# Mutating an antibody against a Ruminococcus conserved domain protein

The surface covered by this antibody Fv consisted of β-strands and adjoining loops near the C-terminus of its target, a conserved domain protein from Ruminococcus. Aliphatic and aromatic side chains lay there among several acidic ones. All structures and binding outcomes described here were computed, and none was measured.

Target sequence: MYKIIRAVCCYFPNRKECFKTAIEKILAESENYYIKACYERAELYSKADGRCITTVGDHYGDPSDALIDKNERFCVTVGCGYIVYLLRPPFEPYTYGNETARWYEGGRSADHTHYIEKVRQLSDDTIELTDENGNIDIIEIFA

Starting antibody: VH: EVQLQQSGTVLARPGTSVKMSCKASGYTFAHYAVHWVKQRPGQGLEWIGSIRPLLLITNYKQKFKGKAKLTAVTSASTAYMEVNSLTNEDSAVYYCTRSYGGVIPDYWGQGTLVTVSA VL: DIQMTQTTSSLSASLGDRVTIGCRASQDIIIVLNWYQQKPDGAVRLLIYYADRLHSGVPSRFSGSGSGTHFSLTISNLEQEDIGTYFCHQSLTSPHTFGSGTKLEIK

Co-folded model of the target and the binder:
Amino acid sequence: MYKIIRAVCCYFPNRKECFKTAIEKILAESENYYIKACYERAELYSKADGRCITTVGDHYGDPSDALIDKNERFCVTVGCGYIVYLLRPPFEPYTYGNETARWYEGGRSADHTHYIEKVRQLSDDTIELTDENGNIDIIEIFA
Amino acid sequence: EVQLQQSGTVLARPGTSVKMSCKASGYTFAHYAVHWVKQRPGQGLEWIGSIRPLLLITNYKQKFKGKAKLTAVTSASTAYMEVNSLTNEDSAVYYCTRSYGGVIPDYWGQGTLVTVSA
Amino acid sequence: DIQMTQTTSSLSASLGDRVTIGCRASQDIIIVLNWYQQKPDGAVRLLIYYADRLHSGVPSRFSGSGSGTHFSLTISNLEQEDIGTYFCHQSLTSPHTFGSGTKLEIK
């Protein structure tokens, strides 16, 4: 049961409105942007006007963590795998199974399925992912 | 089963170009980078560069910028490398490899032998 | 660029031996060090990733250790099929780089 539920979570994330009474969960913040969790979705907001720009991730179950690149070139959301979203206009909403030049994802395949708890930036182009067992993966964003 | 099937041996003349292919199967192509590696006869392995499918983001070792061109067609699960202005120094076996997170080349193609002769 | 040094270019050992191949990075690569085997026919496969993690399907007689700048690959109970050339590889920083290789021969 548990293993089946986690697999389904990684495969078919559901979209839901944030509860109007829920305390906003800010996963990451940069100079111009912040990322909020809304159920399984991660949403990018502009700090200039407080508006939601787009959905940048979908993790079926609450996203565990996020980061925004120090130079605001991309953001990363984690939970059921990871999603790298490029912060370049136009900002298309993340859609599972939609193949575009706006994002890529990983940790969601048979070979590398991971529930990821934390993400941090190691250098300009590399990030560190930590899974639920404390195991570390290094991702080179542009390689 | 993860597999990378590379195109066959090429015999080429100096000054021409060659385009070789790397067809992937057994995994979600868009989730992994493809890296390319050169090996001259009797020599070690030299990293050429990488491509992220869909995004078509490329990264090249400096000496191969303008010399090699990496492309990919995600719908065909195939990556390509074109090497231009061939010389004897380009005679080598060229490998493609799948890379998890751009960091772990974990499955390799069988290699494409390119022989450039005057 | 990060230089990867394998001081030993060739190594001769007997079946059943335990051999150790070293690799040194010119600067700190944390644990982002992979080991590859190239068979005489040219086939390349991943043995060890992140310095000490055994890749799926690789026999447990292969093991890796090290961090920072000094790394090693150990093959216990050497078998005939272990003939080939062994390369270390760093992928923390582009350009990714390989050691020059250590050719393993069976006496």
């Amino acid at each position: 049961m548990y293993k089946i539920i986690r697999a389904v979570c990684c495969y078919f994330p559901n979209r839901k409105e944030c509860f109007k009474t829920a305390i906003e969960k800010i996963l990451a913040e940069s100079e111009n942007y912040y990322i909020k969790a809304c159920y399984e979705r991660a949403e990018l907001y502009s700090k200039a006007d407080g508006r939601c720009i787009t959905t940048v991730g979908d993790h079926y179950g609450d996203p565990s963590d996020a980061l925004i690149d120090k130079n605001e070139r991309f953001c990363v959301t984690v939970g059921c795998g990871y999603i790298v979203y490029l912060l370049r206009p136009p900002f298309e909403p993340y859609t599972y199974g939609n193949e575009t030049a706006r994002w890529y994802e990983g940790g969601r395949s048979a070979d590398h399925t991971h529930y990821i708890e934390k993400v941090r930036q190691l250098s300009d182009d590399t990030i560190e992912l930590t899974d639920e067992n404390g195991n570390i993966d290094i991702i080179e964003i542009f390689a | 089963e993860v597999q990378l099937q590379q195109s066959g041996t090429v015999l080429a003349r100096p000054g021409t170009s060659v385009k070789m292919s790397c067809k992937a199967s057994g995994y979600t192509f868009a989730h992994y980078a493809v890296h390319w590696v050169k090996q001259r006869p009797g020599q070690g392995l030299e990293w050429i560069g990488s491509i992220r499918p869909l995004l078509l983001i490329t990264n090249y070792k400096q000496k191969f910028k303008g010399k090699a061109k990496l492309t990919a067609v995600t719908s065909a699960s195939t990556a390509y490398m074109e090497v231009n202005s061939l010389t004897n120094e380009d005679s080598a076996v060229y490998y493609c490899t799948r890379s998890y997170g751009g960091v772990i080349p974990d499955y390799w193609g069988q290699g494409t032998l390119v022989t450039v002769s005057a | 660029d990060i230089q990867m040094t394998q001081t030993t270019s060739s190594l001769s050992a007997s079946l059943g031996d335990r051999v150790t191949i070293g690799c040194r990075a010119s600067q700190d690569i944390i644990i982002v060090l992979n080991w590859y085997q190239q068979k005489p026919d040219g086939a390349v496969r991943l043995l060890i990733y992140y310095a000490d993690r055994l890749h799926s399907g690789v026999p447990s007689r292969f093991s890796g250790s090290g961090s920072g700048t000094h790394f090693s690959l150990t093959i216990s109970n050497l078998e005939q099929e272990d003939i080939g050339t062994y390369f270390c590889h760093q992928s923390l920083t582009s350009p990714h780089t390989f050691g020059s290789g250590t050719k393993l021969e069976i006496k």

Numbering runs sequentially along each chain rather than following an antibody scheme. Antibody residues are marked heavy or light, and unmarked residues belong to the target. Each variant was built on the running best and compared with it.

## Heavy Ala33→Ile + heavy Tyr100→Arg + heavy Gly101→Asn

Heavy Ala33 in CDR-H1 grazed Ala143. In CDR-H3, heavy Tyr100 rested against His112, and heavy Gly101 shared a backbone hydrogen bond with Glu140. The variant was predicted to outperform the starting antibody and became the running best.

The pose shifted. Heavy Ile33 packed against Ala143, while heavy Arg100 found no lasting partner. Heavy Asn101 kept the backbone bond, added hydrogen bonds to Asp137 and the Ile138 backbone, and lay against Ile138 and Ile139. Light Ile30 and light Leu92 reached Leu122, although some contacts elsewhere disappeared. Fuller engagement of the strand may have helped, but no single mutation could be credited.

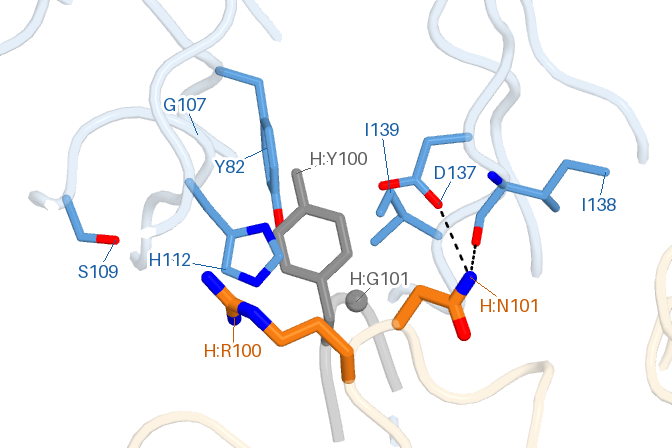
Heavy Gly101→Asn and heavy Tyr100→Arg are shown with His112, Asp137, Ile138 and Ile139, with old side chains gray, new ones orange and target residues blue. Dashes in these pictures mark polar contacts in a single prediction; the text follows the consensus of the predictions, so the two can differ.

## Heavy Leu54→Asp + heavy Gly102→Arg + light Tyr50→Ala

Heavy Leu54 in CDR-H2 lay against Glu99, and heavy Gly102 in CDR-H3 brushed Glu140. Light Tyr50 in CDR-L2 covered Ile138 and hydrogen-bonded to its backbone and to Asp137. With these mutations in place, the antibody was expected to bind far worse, and they were dropped.

No reliable pose emerged, so contacts could not explain the result. Losing the tyrosine and placing an acid beside Glu99 were both plausible costs.

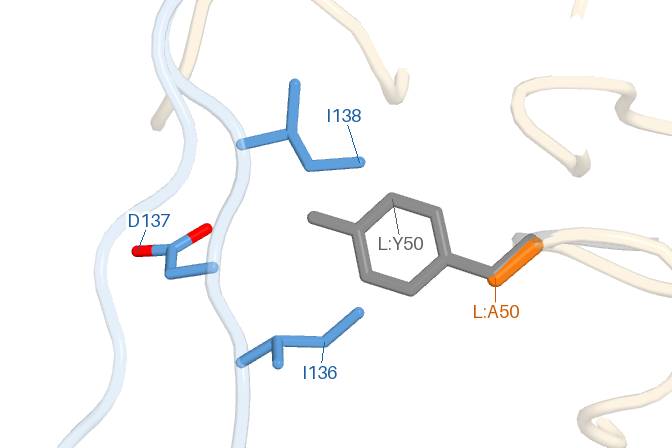
Light Tyr50→Ala is laid onto the earlier design's pose beside Ile136, Asp137 and Ile138.

## Heavy His31→Asp + light Tyr50→Lys

Heavy His31 in CDR-H1 had no persistent contact in the running best, whereas light Tyr50 held Asp137 and Ile138. Following these mutations, the target was predicted to be bound far less well, and neither was kept.

Heavy Asp31 also lacked a partner. Light Lys50 bonded only to the Ile136 backbone, and heavy Asn101 lost its bond to the Ile138 backbone. A positive charge near Asp137 apparently could not replace a ring that both packed and hydrogen-bonded, though the heavy mutation may have contributed.

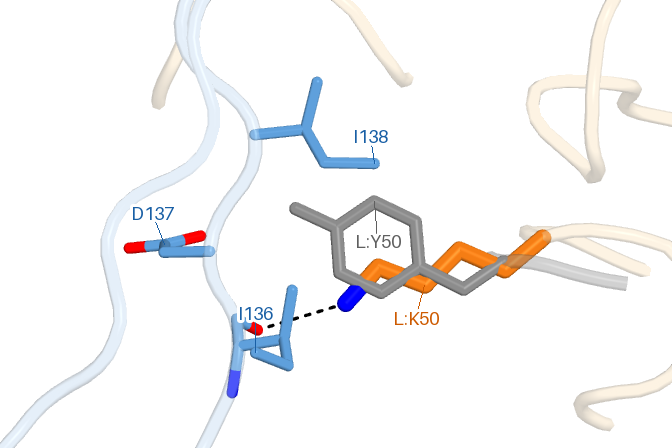
Light Tyr50→Lys is shown with Ile136, Asp137 and Ile138.

## Light Leu92→Lys

Light Leu92 in CDR-L3 nestled against Leu122 and Ser123, while its backbone hydrogen-bonded to Ser123 and Thr126. Against the running best, lysine was predicted to make a poorer binder, so leucine stayed.

The backbone bonds survived, but the side-chain packing vanished. Since this mutation came alone, it suggested that leucine's nonpolar fit against Leu122 mattered in its own right.

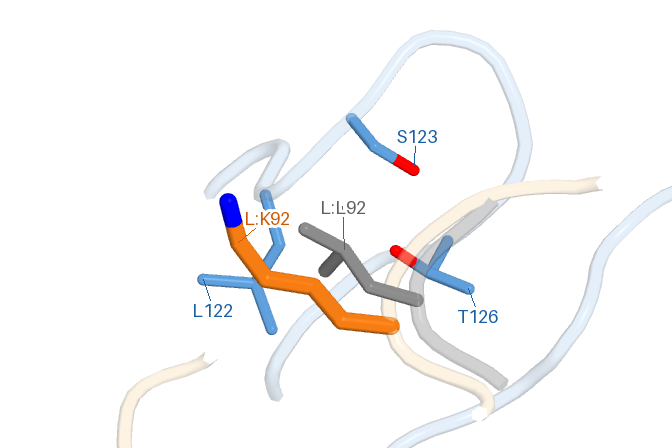
Light Leu92→Lys is shown with Leu122, Ser123 and Thr126.

## Heavy His35→Thr + light Tyr50→Arg + light Thr93→Arg

Heavy His35 in CDR-H1 skimmed Glu140, light Tyr50 engaged Asp137 and Ile138, and light Thr93 in CDR-L3 just reached Ser123 and Asp125. With this set, modelled binding weakened sharply, and the running best stood.

Heavy Thr35 made no stable contact, and light Arg93 leaned on Ser123. Light Arg50, like lysine before it, bonded only to the Ile136 backbone. The missing tyrosine was again a likely cause, though not an isolated one.

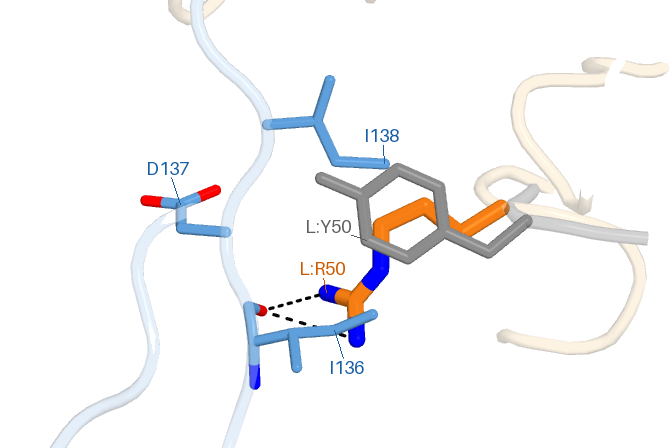
Light Tyr50→Arg is shown with Ile136, Asp137 and Ile138.

## Heavy His31→Lys + heavy Ser50→Gly

Heavy His31 had no regular partner, and heavy Ser50 in CDR-H2 sat against Ala143. For this pair, predicted binding improved, and both mutations were carried forward.

Heavy Lys31 remained unengaged, and heavy Gly50 scarcely reached Ala143. Nearby, heavy Arg52 moved its packing from Ala143 to Phe142 and bonded to that residue's backbone, while hydrogen bonds from heavy Asn101 to Ile138 and from light His96 to Glu140 were lost. Glycine may have made room for the target's tail, but these mixed changes gave no clear explanation.

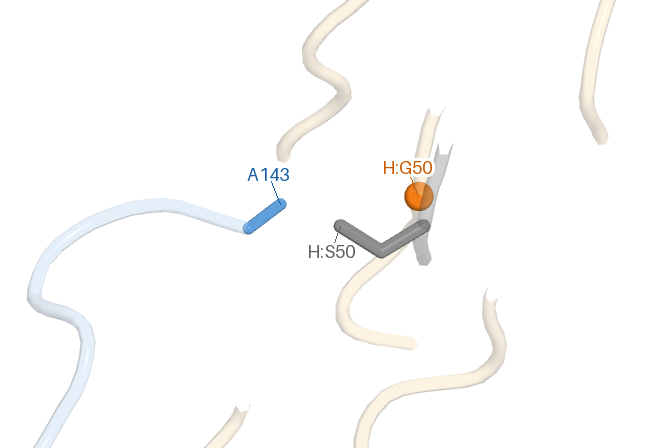
Heavy Ser50→Gly is shown beside Ala143.

## Heavy Gly50→Glu + light Leu92→Phe + light Ser94→Thr

Heavy Gly50 grazed Ala143. In CDR-L3, light Leu92 contacted Leu122, Ser123 and Thr126, and light Ser94 brushed Asp125. The variant was predicted to fall far short of the running best and was discarded.

It could not be placed on the target with confidence, leaving the cause open. Glutamate might have repelled Glu140, or phenylalanine might have fitted leucine's space poorly.

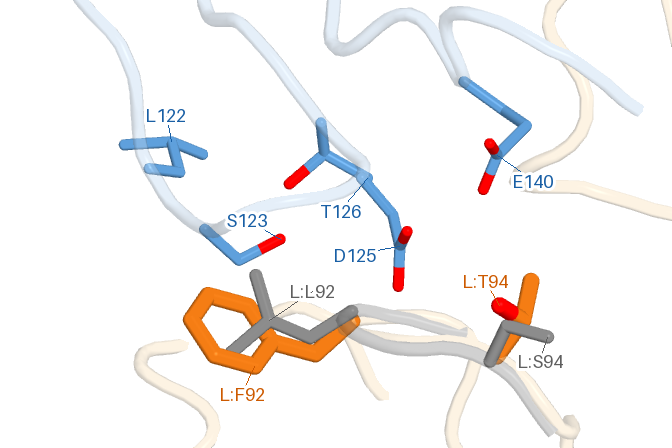
Light Leu92→Phe and light Ser94→Thr are laid onto the earlier design's pose near Leu122, Ser123, Asp125, Thr126 and Glu140.

## Heavy Gly50→Lys

Heavy Gly50 offered only its marginal contact with Ala143. With lysine in its place, the antibody was expected to bind worse, so glycine remained.

Heavy Lys50 formed a salt bridge with Glu140 and packed against it and Phe142. However, heavy Arg52 lost its bonds to the Glu140 and Ile141 backbones. The long side chain probably disturbed its neighbours, and a salt bridge does not always repay the cost of removing water from its charges.

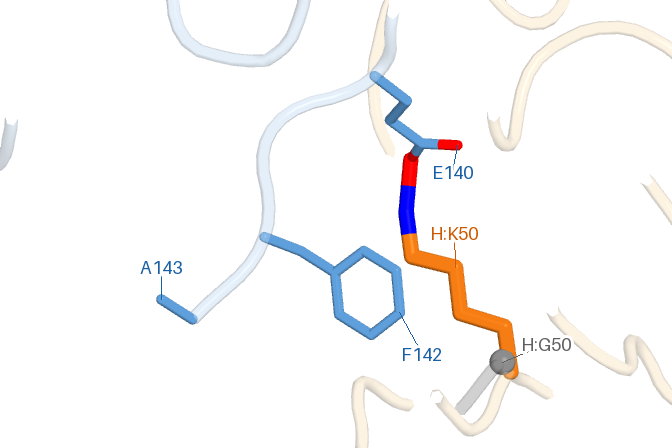
Heavy Gly50→Lys is shown with Glu140, Phe142 and Ala143.

## Heavy Arg52→Phe

Heavy Arg52 in CDR-H2 lay against Tyr104 and Phe142, hydrogen-bonding to Tyr104 and to the backbone from Glu140 through Phe142. Following this mutation, the target was predicted to be bound better, and the variant became the running best.

Heavy Phe52 gave up those hydrogen bonds but kept both aromatic partners. Heavy Ile33 and heavy Asn59 moved from Ala143 to Phe142, and heavy Ile57 picked up Ala143. A rigid, nonpolar ring likely suited this aromatic patch better than a flexible, charged side chain.

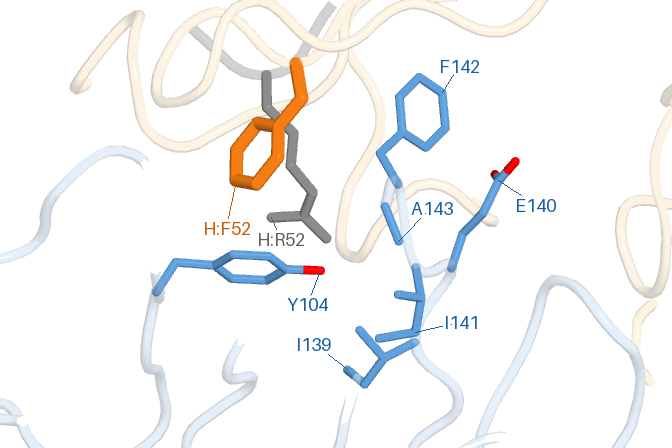
Heavy Arg52→Phe is shown with Tyr104 and the stretch from Ile139 to Ala143.

## Heavy Thr58→Ile + light His96→Leu

Heavy Thr58 in CDR-H2 skimmed Phe142, and light His96 in CDR-L3 was once more hydrogen-bonded to Glu140. With these mutations, computed binding weakened greatly, and neither was retained.

There was no dependable pose to interpret. Leucine's side chain cannot hydrogen-bond, so it may have deprived Glu140 of a polar partner.

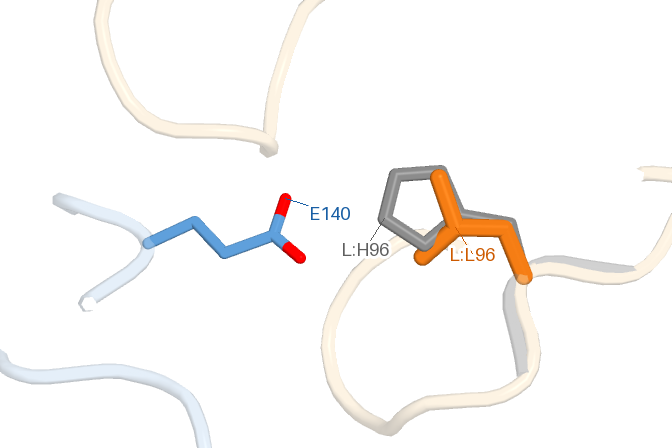
Light His96→Leu is laid onto the earlier design's pose beside Glu140.

## Heavy Lys31→Arg

By this stage heavy Lys31 formed a salt bridge with Glu99. On changing it to arginine, predicted binding was essentially unaffected, and lysine stayed.

Heavy Arg31 only brushed Glu99 and Glu105. The salt bridge therefore seemed to contribute little, as is common for charge pairs exposed to water.

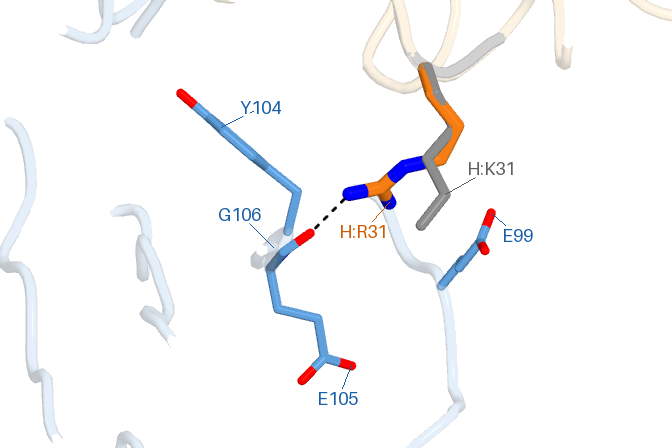
Heavy Lys31→Arg is shown with Glu99, Tyr104, Glu105 and Gly106.

## Heavy Leu55→Phe + light Tyr50→Ala + light Thr93→Lys

Heavy Leu55 in CDR-H2 touched Ala101 and Tyr104, light Tyr50 held Asp137 and Ile138, and light Thr93 now hydrogen-bonded to Asp125. This set was predicted to underperform the running best by a wide margin and was dropped.

Heavy Phe55 packed against Thr100, Trp103 and Tyr104. Light Ala50 lost steady contact, and light Lys93 traded the Asp125 bond for contact with Ser123. The light-chain losses were a likely cause, although the phenylalanine's effect could not be separated.

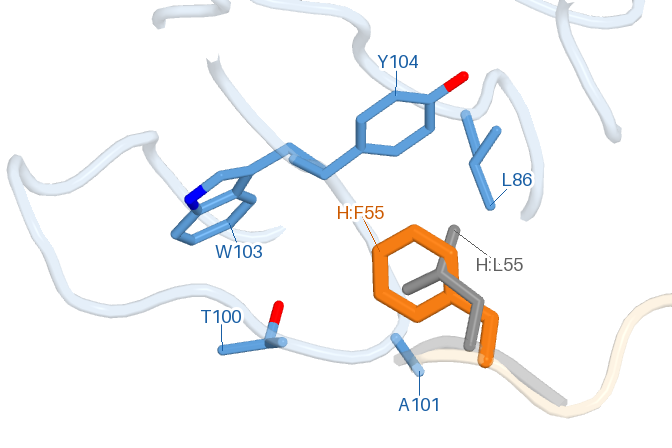
Heavy Leu55→Phe is shown with Leu86, Thr100, Ala101, Trp103 and Tyr104.

## Heavy Phe52→Arg + heavy Asn101→Gly

Both mutations restored starting residues. Heavy Phe52 had rested against Tyr104 and Phe142, and heavy Asn101 had engaged the strand from Asp137 to Glu140. With the pair in place, the antibody was expected to bind worse, and the running best was kept.

Heavy Arg52 recovered its hydrogen bonds, while heavy Gly101 retained only the backbone bond to Glu140. This agreed with the earlier preference for phenylalanine but did not establish asparagine's own contribution.

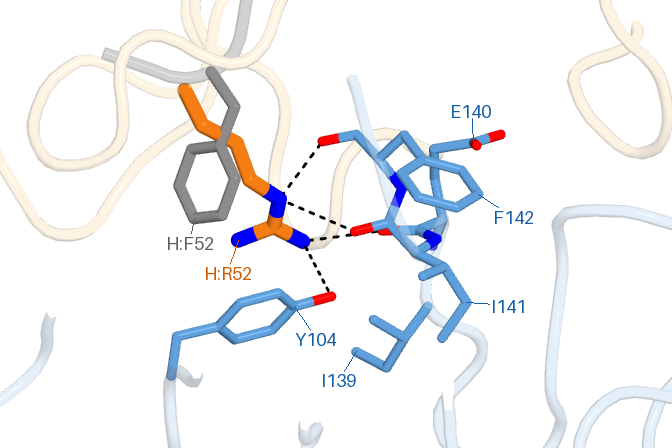
Heavy Phe52→Arg is shown with Tyr104 and the stretch from Ile139 to Phe142.

## Heavy Leu55→Pro

Heavy Leu55 lay against Ala101 and Tyr104. Following the change to proline, the target was predicted to be bound about as well as before, and leucine was retained.

Heavy Pro55 kept only the Tyr104 contact, suggesting that packing against Ala101 was dispensable.

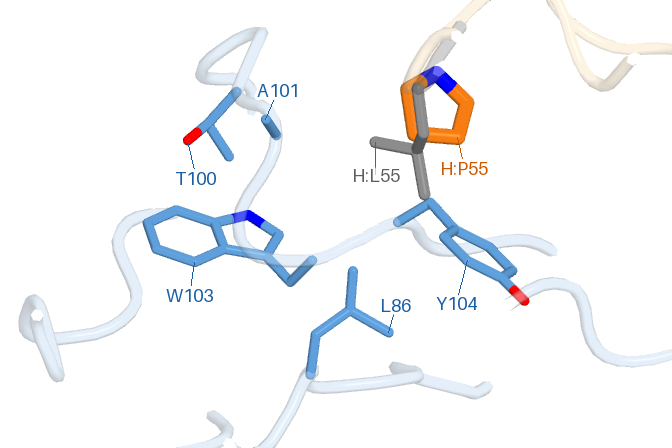
Heavy Leu55→Pro is shown with Leu86, Thr100, Ala101, Trp103 and Tyr104.

## Heavy Gly102→Pro + light Leu92→Glu

Heavy Gly102 grazed Glu140, while light Leu92 contacted Leu122, Ser123 and Thr126. Against the running best, the pair was predicted to make a much poorer binder and was discarded.

The pose was too uncertain to supply a reason. Proline might have distorted CDR-H3, and glutamate would have put a charge beside nonpolar Leu122.

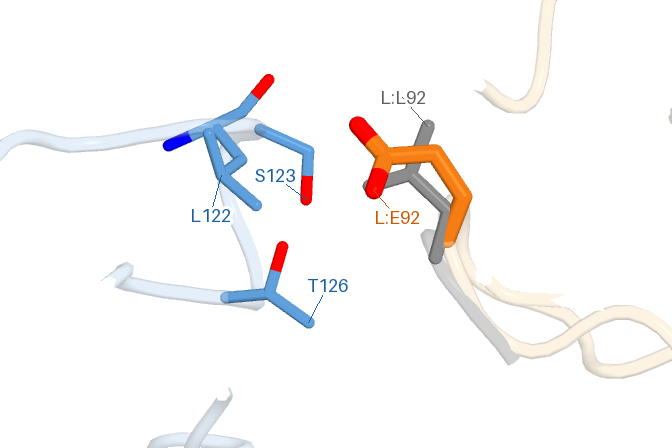
Light Leu92→Glu is laid onto the earlier design's pose near Leu122, Ser123 and Thr126.

## Heavy Gly50→Arg + heavy Asn59→Gln

In CDR-H2, heavy Gly50 lightly touched Phe142, and heavy Asn59 packed against it. For this pair, predicted binding suffered badly, and neither mutation was kept.

Heavy Arg50 contacted Phe142 and formed a salt bridge with Glu140. Heavy Gln59 left Phe142 and merely brushed Asp125, while heavy Ile57 lost Ala143. As with lysine, added bulk may have unsettled neighbouring contacts, though glutamine could have shared the blame.

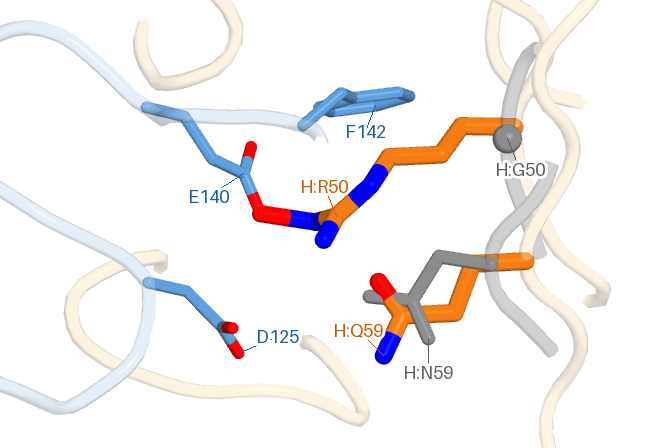
Heavy Gly50→Arg and heavy Asn59→Gln are shown with Asp125, Glu140 and Phe142.

## The resulting antibody and the target's preferences

The best design overall carried heavy His31→Lys + Ala33→Ile + Ser50→Gly + Arg52→Phe + Tyr100→Arg + Gly101→Asn, with the light chain unchanged. It was predicted to bind far better than the start, with a confidently modelled interface.

Final antibody: VH: EVQLQQSGTVLARPGTSVKMSCKASGYTFAKYIVHWVKQRPGQGLEWIGGIFPLLLITNYKQKFKGKAKLTAVTSASTAYMEVNSLTNEDSAVYYCTRSRNGVIPDYWGQGTLVTVSA VL: DIQMTQTTSSLSASLGDRVTIGCRASQDIIIVLNWYQQKPDGAVRLLIYYADRLHSGVPSRFSGSGSGTHFSLTISNLEQEDIGTYFCHQSLTSPHTFGSGTKLEIK

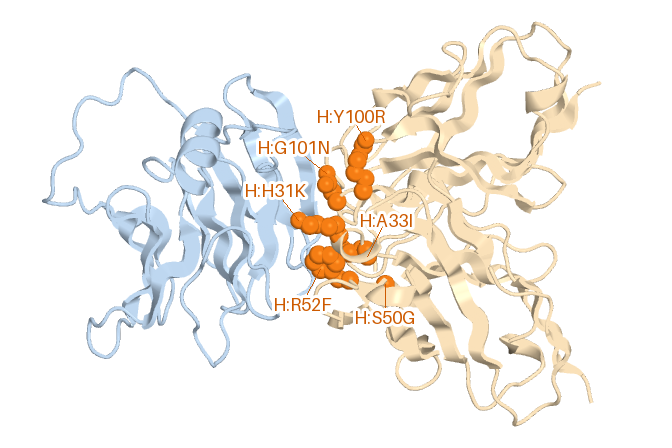
The whole final complex is shown with the target pale blue, the antibody pale orange and side chains that differ from the start as orange spheres.

The predictions favored nonpolar packing around Tyr104 and Phe142. Phenylalanine at heavy 52 was the only improvement isolated by a single mutation, and heavy Ile33, heavy Ile57 and heavy Asn59 joined it around Phe142. Heavy 55 accepted leucine or proline, and heavy 31 accepted lysine or arginine.

Along the strand from Asp137 to Glu140, favored designs combined packing with hydrogen bonds through light Tyr50, heavy Asn101 and light His96, although the evidence for each came from combined mutations. Beside Leu122, they kept an aliphatic leucine at light 92.

The predictions disfavored charge at light 92 and every variant that replaced light Tyr50, light His96 or heavy Gly102. They also favored keeping heavy 50 small and avoiding long charged side chains there, even those that formed a salt bridge with Glu140.